Nanobody design against an actinomycete mannose-6-phosphate isomerase

The starting design is a 116-residue nanobody that sits, mainly through CDR2, against helices and neighboring loops of a cupin-superfamily mannose-6-phosphate isomerase from Actinomycetes.

Target sequence: MSMLSPGYGDTVVVRAAEAEKLGVPPNTMRLIADGDVTSHALGTHLISLGPGTDGAPPHHHDRSSELFFVVDGSVDLLCGEELVTAERHDVVIVPPRTPHAFGASAGRTAELLVVVAPGVERFPYFRGLFELATGTGSLEQVLEIGRRCDTFIADASGWQALRAASREERR

Starting design: EVQLVESGGGLVQPGRSLTLSCAASGFTDYILSMGWYRQAPGKQRELVAAIVAGIMAYADSVKGRFTISRDNAKNSIYLQMNSLRPEDTALYYCAAANVKDVRRYWGQGTQVTVSS

Predicted starting complex, target first:
Amino acid sequence: MSMLSPGYGDTVVVRAAEAEKLGVPPNTMRLIADGDVTSHALGTHLISLGPGTDGAPPHHHDRSSELFFVVDGSVDLLCGEELVTAERHDVVIVPPRTPHAFGASAGRTAELLVVVAPGVERFPYFRGLFELATGTGSLEQVLEIGRRCDTFIADASGWQALRAASREERR
Amino acid sequence: EVQLVESGGGLVQPGRSLTLSCAASGFTDYILSMGWYRQAPGKQRELVAAIVAGIMAYADSVKGRFTISRDNAKNSIYLQMNSLRPEDTALYYCAAANVKDVRRYWGQGTQVTVSS
């Protein structure tokens, strides 16, 4: 049977040229499908990082796992208290309540497909970060939106030290 | 004690370049937002460029001429200013905020003067 009942949800197709884009080079996001579009089964977005640049700060989620698929390049990820370096086509899955952060590895770019499951809505938080960066939002509002989007900035002061150590190993 | 120290300002001719630096110290957690603001005489302080959680943004008046970057190992940000114009003359401030303190911290500023 090629057609399922509407009770299982409709197929979602998002064309790359039509996906909402946030940020400016070297770091951009494509907002593909938020949790509401998939009946909260998952959400997904694409992240592009310039050479050695940071992506998300240390944070955690209470309800969702987060999958990172490395489409191209090399990424350093904080997973709990450890740094993992992932290369093209590697997968890293971060369970709920696990602090994580990421950035392109030193001297390398990175392109990541990110999947959140179950799909708690996240795109209002990403838009809030952009508004804060352009001076049209406030830090307090962004942190409040983050809490509603199951996103909690974590104190992972060791992240920078782990990044520096990873850079030295590549020498 | 939280401290932001700017450097790299000076007097330059139009069309030339400058690089500003800002070193942050005394923060005990991740610095979510770092950026450059400027204030010209008789004007309000305005955003020049910022990095927030890896997202970069620029004021329209500097796009294509200025580039912000961040070195997390040194807790520092930089502003590469190319093709400088007399209207870029201002006191340039570094600003930062972390997640535990919604208050924005400011440096003392570094003067940039663009004149023939």
């Amino acid at each position: 049977m090629s057609m399922l009942s509407p009770g299982y949800g409709d197929t979602v197709v998002v064309r790359a040229a039509e996906a909402e884009k946030l940020g400016v080079p070297p770091n951009t996001m494509r907002l593909i499908a938020d949790g509401d579009v998939t009946s909260h089964a998952l959400g997904t977005h694409l992240i592009s990082l310039g050479p050695g640049t940071d992506g998300a700060p240390p944070h955690h989620h209470d309800r969702s796992s987060e999958l990172f698929f490395v489409v191209d390049g090399s990424v350093d990820l904080l997973c709990g208290e450890e740094l993992v370096t992932a290369e093209r086509h590697d997968v890293v899955i971060v369970p709920p309540r696990t602090p994580h952060a990421f950035g392109a590895s030193a001297g390398r770019t990175a392109e990541l497909l990110v999947v959140v499951a179950p799909g708690v809505e996240r795109f209002p938080y990403f838009r809030g970060l952009f508004e804060l960066a352009t001076g049209t939002g406030s830090l307090e509002q962004v942190l409040e939106i983050g809490r509603r989007c199951d996103t909690f900035i974590a104190d992972a002061s060791g992240w920078q030290a782990l990044r520096a150590a990873s850079r030295e190993e590549r020498r | 004690e939280v401290q932001l120290v700017e450097s790299g300002g000076g007097l330059v001719q139009p069309g030339r370049s400058l690089t500003l630096s800002c070193a942050a110290s005394g923060f005990t957690d991740y610095i979510l937002s770092m950026g450059w603001y400027r204030q010209a005489p008789g004007k309000q302080r305005e955003l020049v460029a910022a990095i927030v959680a890896g997202i970069m943004a620029y004021a329209d008046s500097v796009k294509g001429r200025f580039t912000i970057s961040r070195d997390n190992a040194k807790n520092s940000i930089y502003l590469q200013m190319n093709s400088l114009r007399p209207e870029d003359t201002a006191l340039y401030y570094c600003a930062a905020a972390n997640v535990k303190d919604v208050r924005r911290y400011w440096g003392q500023g570094t003067q940039v003067t663009v004149s023939s």

Numbering is sequential along each chain, without an antibody scheme. In CDR2, A50, V52, A53, I55 and A57 cover the target helix from L129 to T134, while M56 and Y58 meet target P26 and V24. The backbone of binder G54 hydrogen-bonds to target N27. In CDR1, Y30 rests on target P57 and L32 on target L139. In CDR3, V99 reaches target L143 and I153, and V102 meets target E140. All structures and binding effects here are computed rather than measured.

Round 1. In the modelled complex, the Y58F variant binds about as favorably as the starting design. Either ring lies against target V24, suggesting that the hydroxyl adds little. Y58 stays.

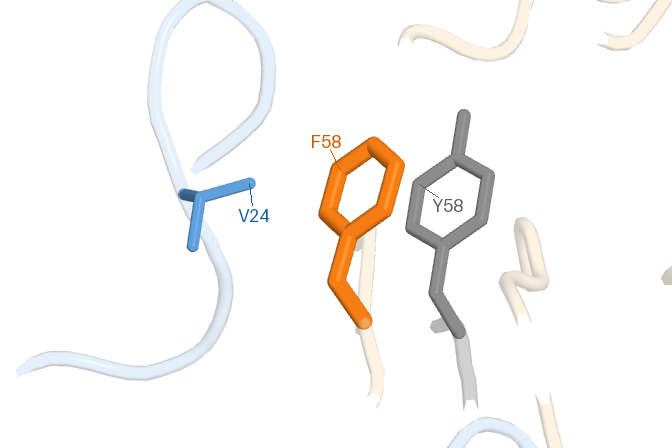
Y58F beside target V24, with the old side chain gray, the new one orange and the target blue. Only one of the repeated predictions is pictured each time, with dashes for its possible hydrogen bonds; the discussion ignores those that don't recur across predictions.

Round 2. Grafting Y30T and K100A onto the starting design improves its predicted grip. Threonine trades tyrosine's contact with target P57 for contacts with I153 and A156, and hydrogen-bonds to the target backbone at A154 and A156. Binder position 100 has no stable contact either way, so the new hydrogen bonds are the likelier cause, though neither replacement is tested alone. Both carry forward.

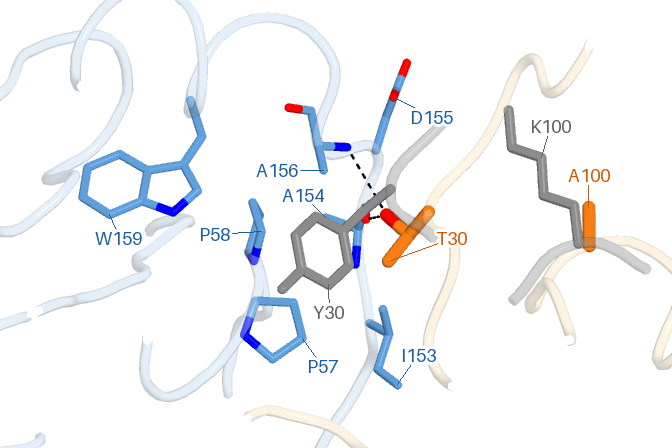
Y30T and K100A, with target P57, I153, A154 and A156.

Round 3. T30L with A97F appears to compromise predicted binding severely. Leucine touches target A154 and D155 but has no hydroxyl to bond with the backbone. Phenylalanine reaches target L132 and L139, while binder L32 loses L139. Lost hydrogen bonds, crowding by the ring or both could be responsible. Neither is kept.

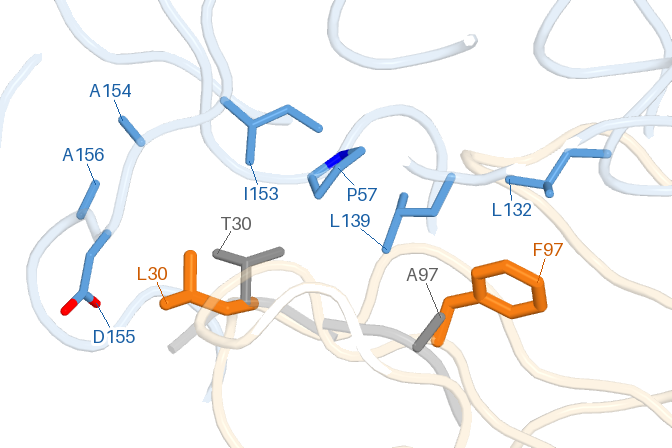
T30L and A97F, with target L132, L139, A154 and D155.

Round 4. The A53L variant is modelled to bind far less favorably than the best design so far. Leucine meets the same target residues as alanine, P57 and L129, but binder T30 and L32 both lose target I153, and T30 loses its bond to A154. The extra bulk may push CDR1 out of position. A53 stays.

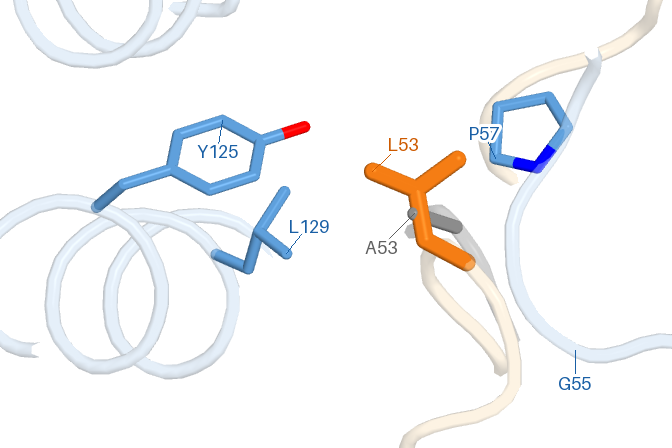
A53L among target G55, P57, Y125 and L129.

Round 5. Adding L32G, Y58F and V102I greatly loosens the predicted grip. Glycine gives up leucine's contacts with target L139 and I153, and binder T30 also loses I153. F58 still meets target V24, while I102 keeps target E140 and exchanges L139 for L143. The missing leucine is the leading suspect, since it covers hydrophobic surface, but its effect is not isolated. All three are dropped.

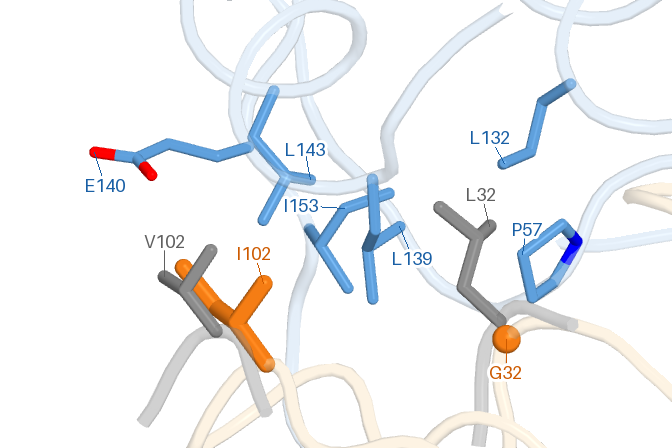
V102I and L32G, with target L139, E140, L143 and I153.

Round 6. L32P with N98D appears to weaken computed binding sharply. Proline holds neither target L139 nor I153, and binder T30 loses its bond to target A156. Binder position 98 only grazes L139 in either form. Lost hydrophobic contact again seems likely to matter, although proline's rigid backbone or aspartate's charge could contribute. Neither is kept.

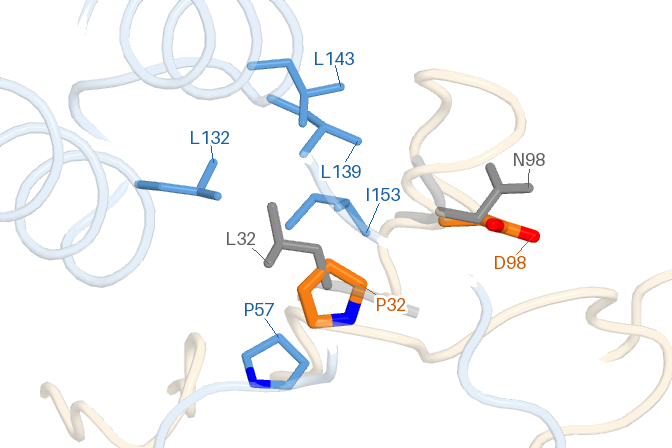
L32P and N98D, with target L132, L139, L143 and I153.

Round 7. In the modelled complex, the I55L variant binds more favorably than the best design so far. Leucine keeps target F130 but releases L129, which binder L32 now touches. Moving the side chain's branch away from the backbone may let these hydrophobic groups fit together better. The gain comes even though binder D29 approaches the like-charged target D155. L55 carries forward.

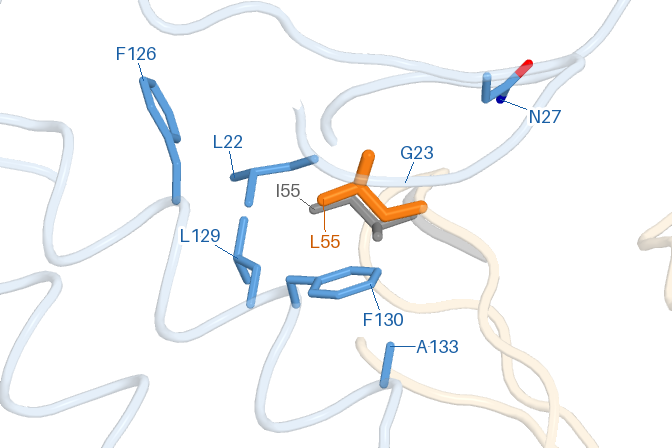
I55L near target L22, F126, L129 and F130.

Round 8. Grafting G54H onto the best design so far loosens its predicted grip. Histidine reaches target N27, T28, M29, I47 and L49, and a hydrogen bond to the target's T28 backbone replaces the one to N27. Binder A53 loses target L129, and M56 loses target P26. A rigid, polar ring may fit this largely hydrophobic patch only at its neighbors' expense. G54 stays.

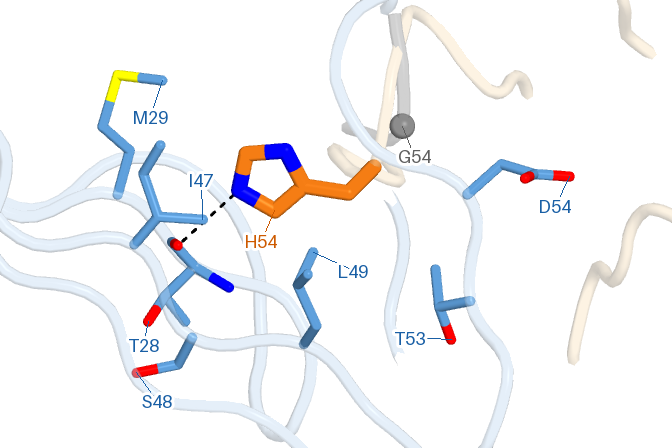
G54H against target T28, M29, I47 and L49.

Round 9. Together, G54M, A100K and R103K appear to boost predicted binding. Methionine preserves the backbone bond to target N27 and adds contacts with target M29, I47, L49 and G55. Binder D29 also no longer sits close to target D155. The restored K100 has no lasting contact, and position 103 still only brushes target L139. A flexible, nonpolar chain filling the patch is the most plausible explanation, though it is not tested alone. All three carry forward.

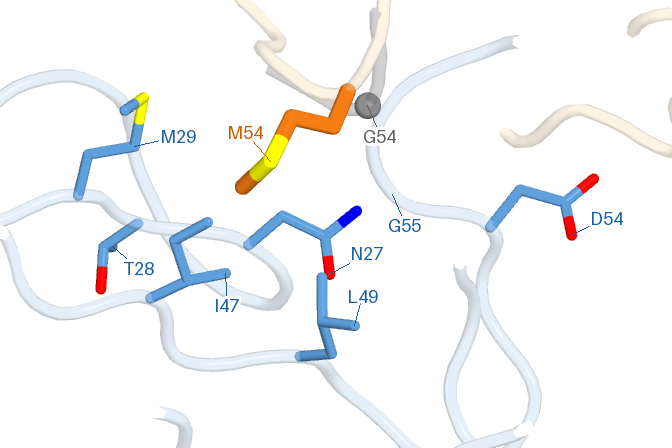
G54M against target N27, M29, I47, L49 and G55.

Round 10. The variant with T30Y, V52A and M54S is modelled to bind less favorably than the best design so far. Tyrosine loses the bond to target A154, and alanine no longer reaches target L129. Serine retains the bond to target N27 but leaves M29, I47 and L49. Any of these losses could matter, and none of the replacements is kept.

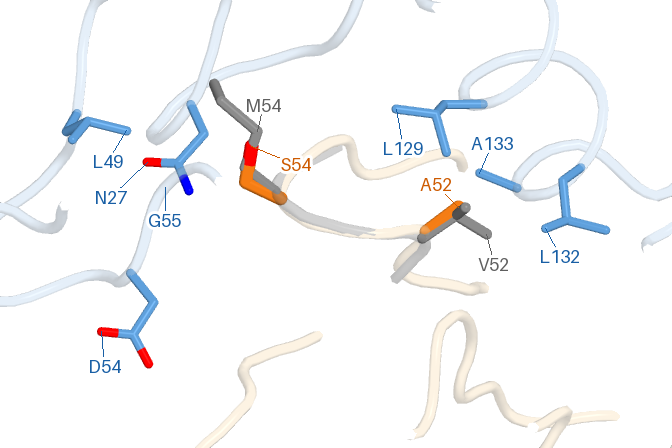
M54S and V52A, with target N27, L49, G55, L129 and A133.

Round 11. Introducing T28R, M54N and V102Y greatly loosens the predicted grip. Asparagine bonds to the target backbone at T28 and S48 but gives up N27, M29 and I47. Tyrosine gains a hydrogen bond to target R147, and arginine merely skims target S157. Meanwhile, binder T30 loses target P57, I153 and A154. The new polar contacts apparently cannot repay these losses, and all three replacements are dropped.

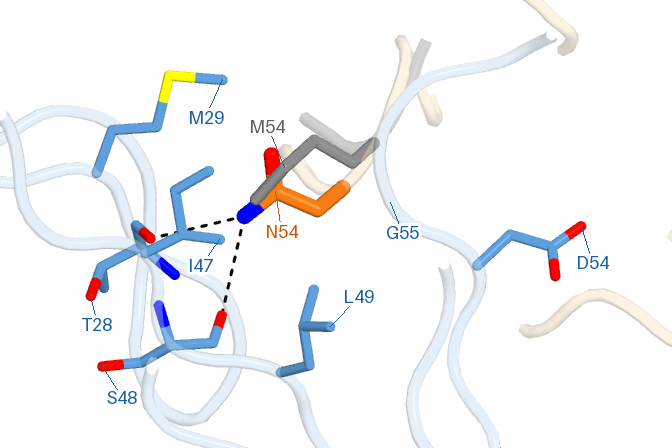
M54N near target T28, M29, I47, S48 and L49.

Round 12. T30G appears to compromise predicted binding. Glycine loses the contacts with target P57 and I153 and the bond to A154. Binder D29 picks up target A156 and S157 but again nears the negative D155. This single replacement supports a role for threonine in anchoring CDR1, although glycine's flexibility may also count. T30 stays.

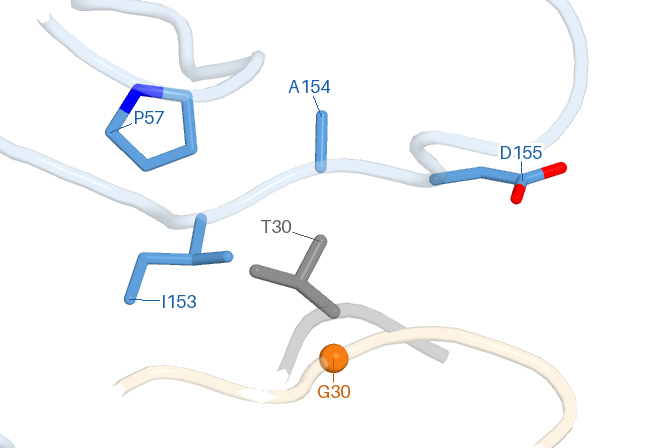
T30G beside target P57, I153, A154 and D155.

Round 13. In the modelled complex, the variant with M54T and A57N binds less favorably than the best design so far. Threonine keeps target M29 and the N27 bond but falls short of I47 and L49. Asparagine trades target T134 for F130, bringing a polar group to a hydrophobic face. Either change could account for the decline, and neither is kept.

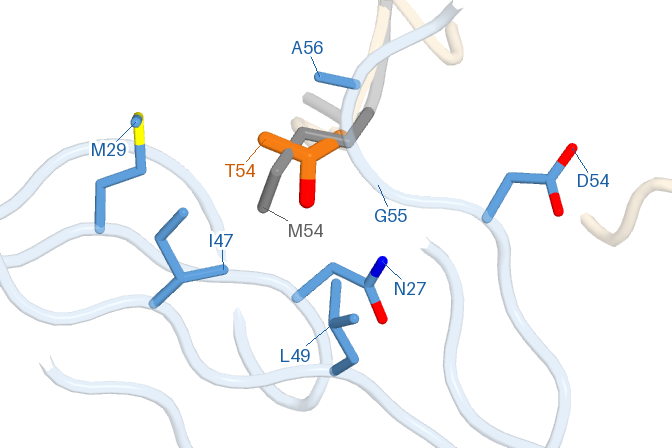
M54T near target N27, M29, I47, L49 and G55.

Round 14. Grafting M56G onto the best design so far leaves its predicted grip about unchanged. Methionine's contact with target P26 gives way to glancing contacts with G23, V24, F130 and A133, suggesting that this side chain contributes little. M56 stays.

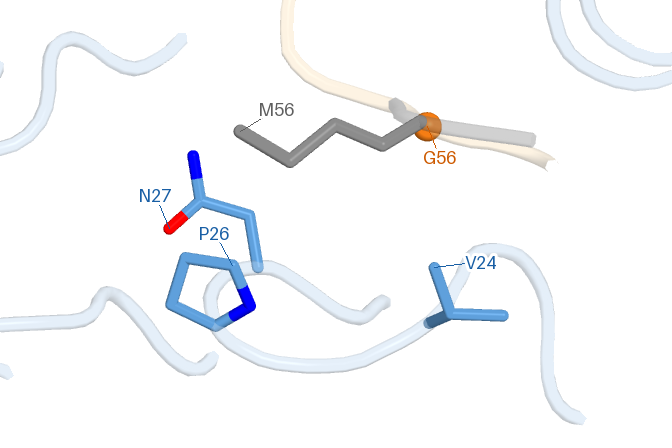
M56G beside target V24, P26 and N27.

Round 15. L32I appears roughly neutral for predicted binding. Isoleucine loses target L129 but, unlike glycine and proline, keeps L139 and I153, which may be the contacts that count. L32 stays.

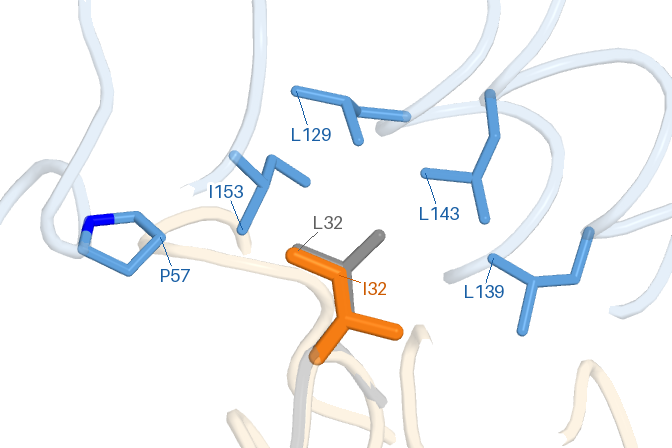
L32I among target L129, L139, L143 and I153.

The best design overall comes from round 9 and carries Y30T, G54M, I55L and R103K. It is predicted to bind far better than the start, with a confidently modelled interface.

Final design: EVQLVESGGGLVQPGRSLTLSCAASGFTDTILSMGWYRQAPGKQRELVAAIVAMLMAYADSVKGRFTISRDNAKNSIYLQMNSLRPEDTALYYCAAANVKDVKRYWGQGTQVTVSS

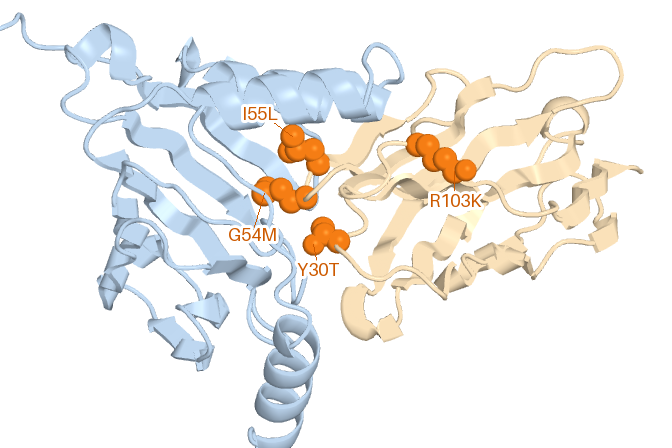
The final complex, with the target pale blue, the binder pale orange and side chains that differ from the start as orange spheres.

The predictions favor a mostly hydrophobic interface secured by a few hydrogen bonds. In CDR1, that means threonine at 30 to bond with the target backbone at A154, and leucine or isoleucine at 32 to span target L139 and I153. In CDR2, they favor a small alanine at 53, leucine at 55 against target F130, and probably a long, flexible, nonpolar methionine at 54 that reaches target M29, I47 and L49 while preserving the N27 bond. Binder position 56 tolerates glycine, and 58 tolerates phenylalanine.

The predictions disfavor glycine at binder position 30, leucine's bulk at 53 and histidine at 54. Combined replacements also argue against large side chains at 30, glycine or proline at 32, and short polar residues at 54. Added contacts tend not to help when they cost CDR1 its hold on target I153 and A154.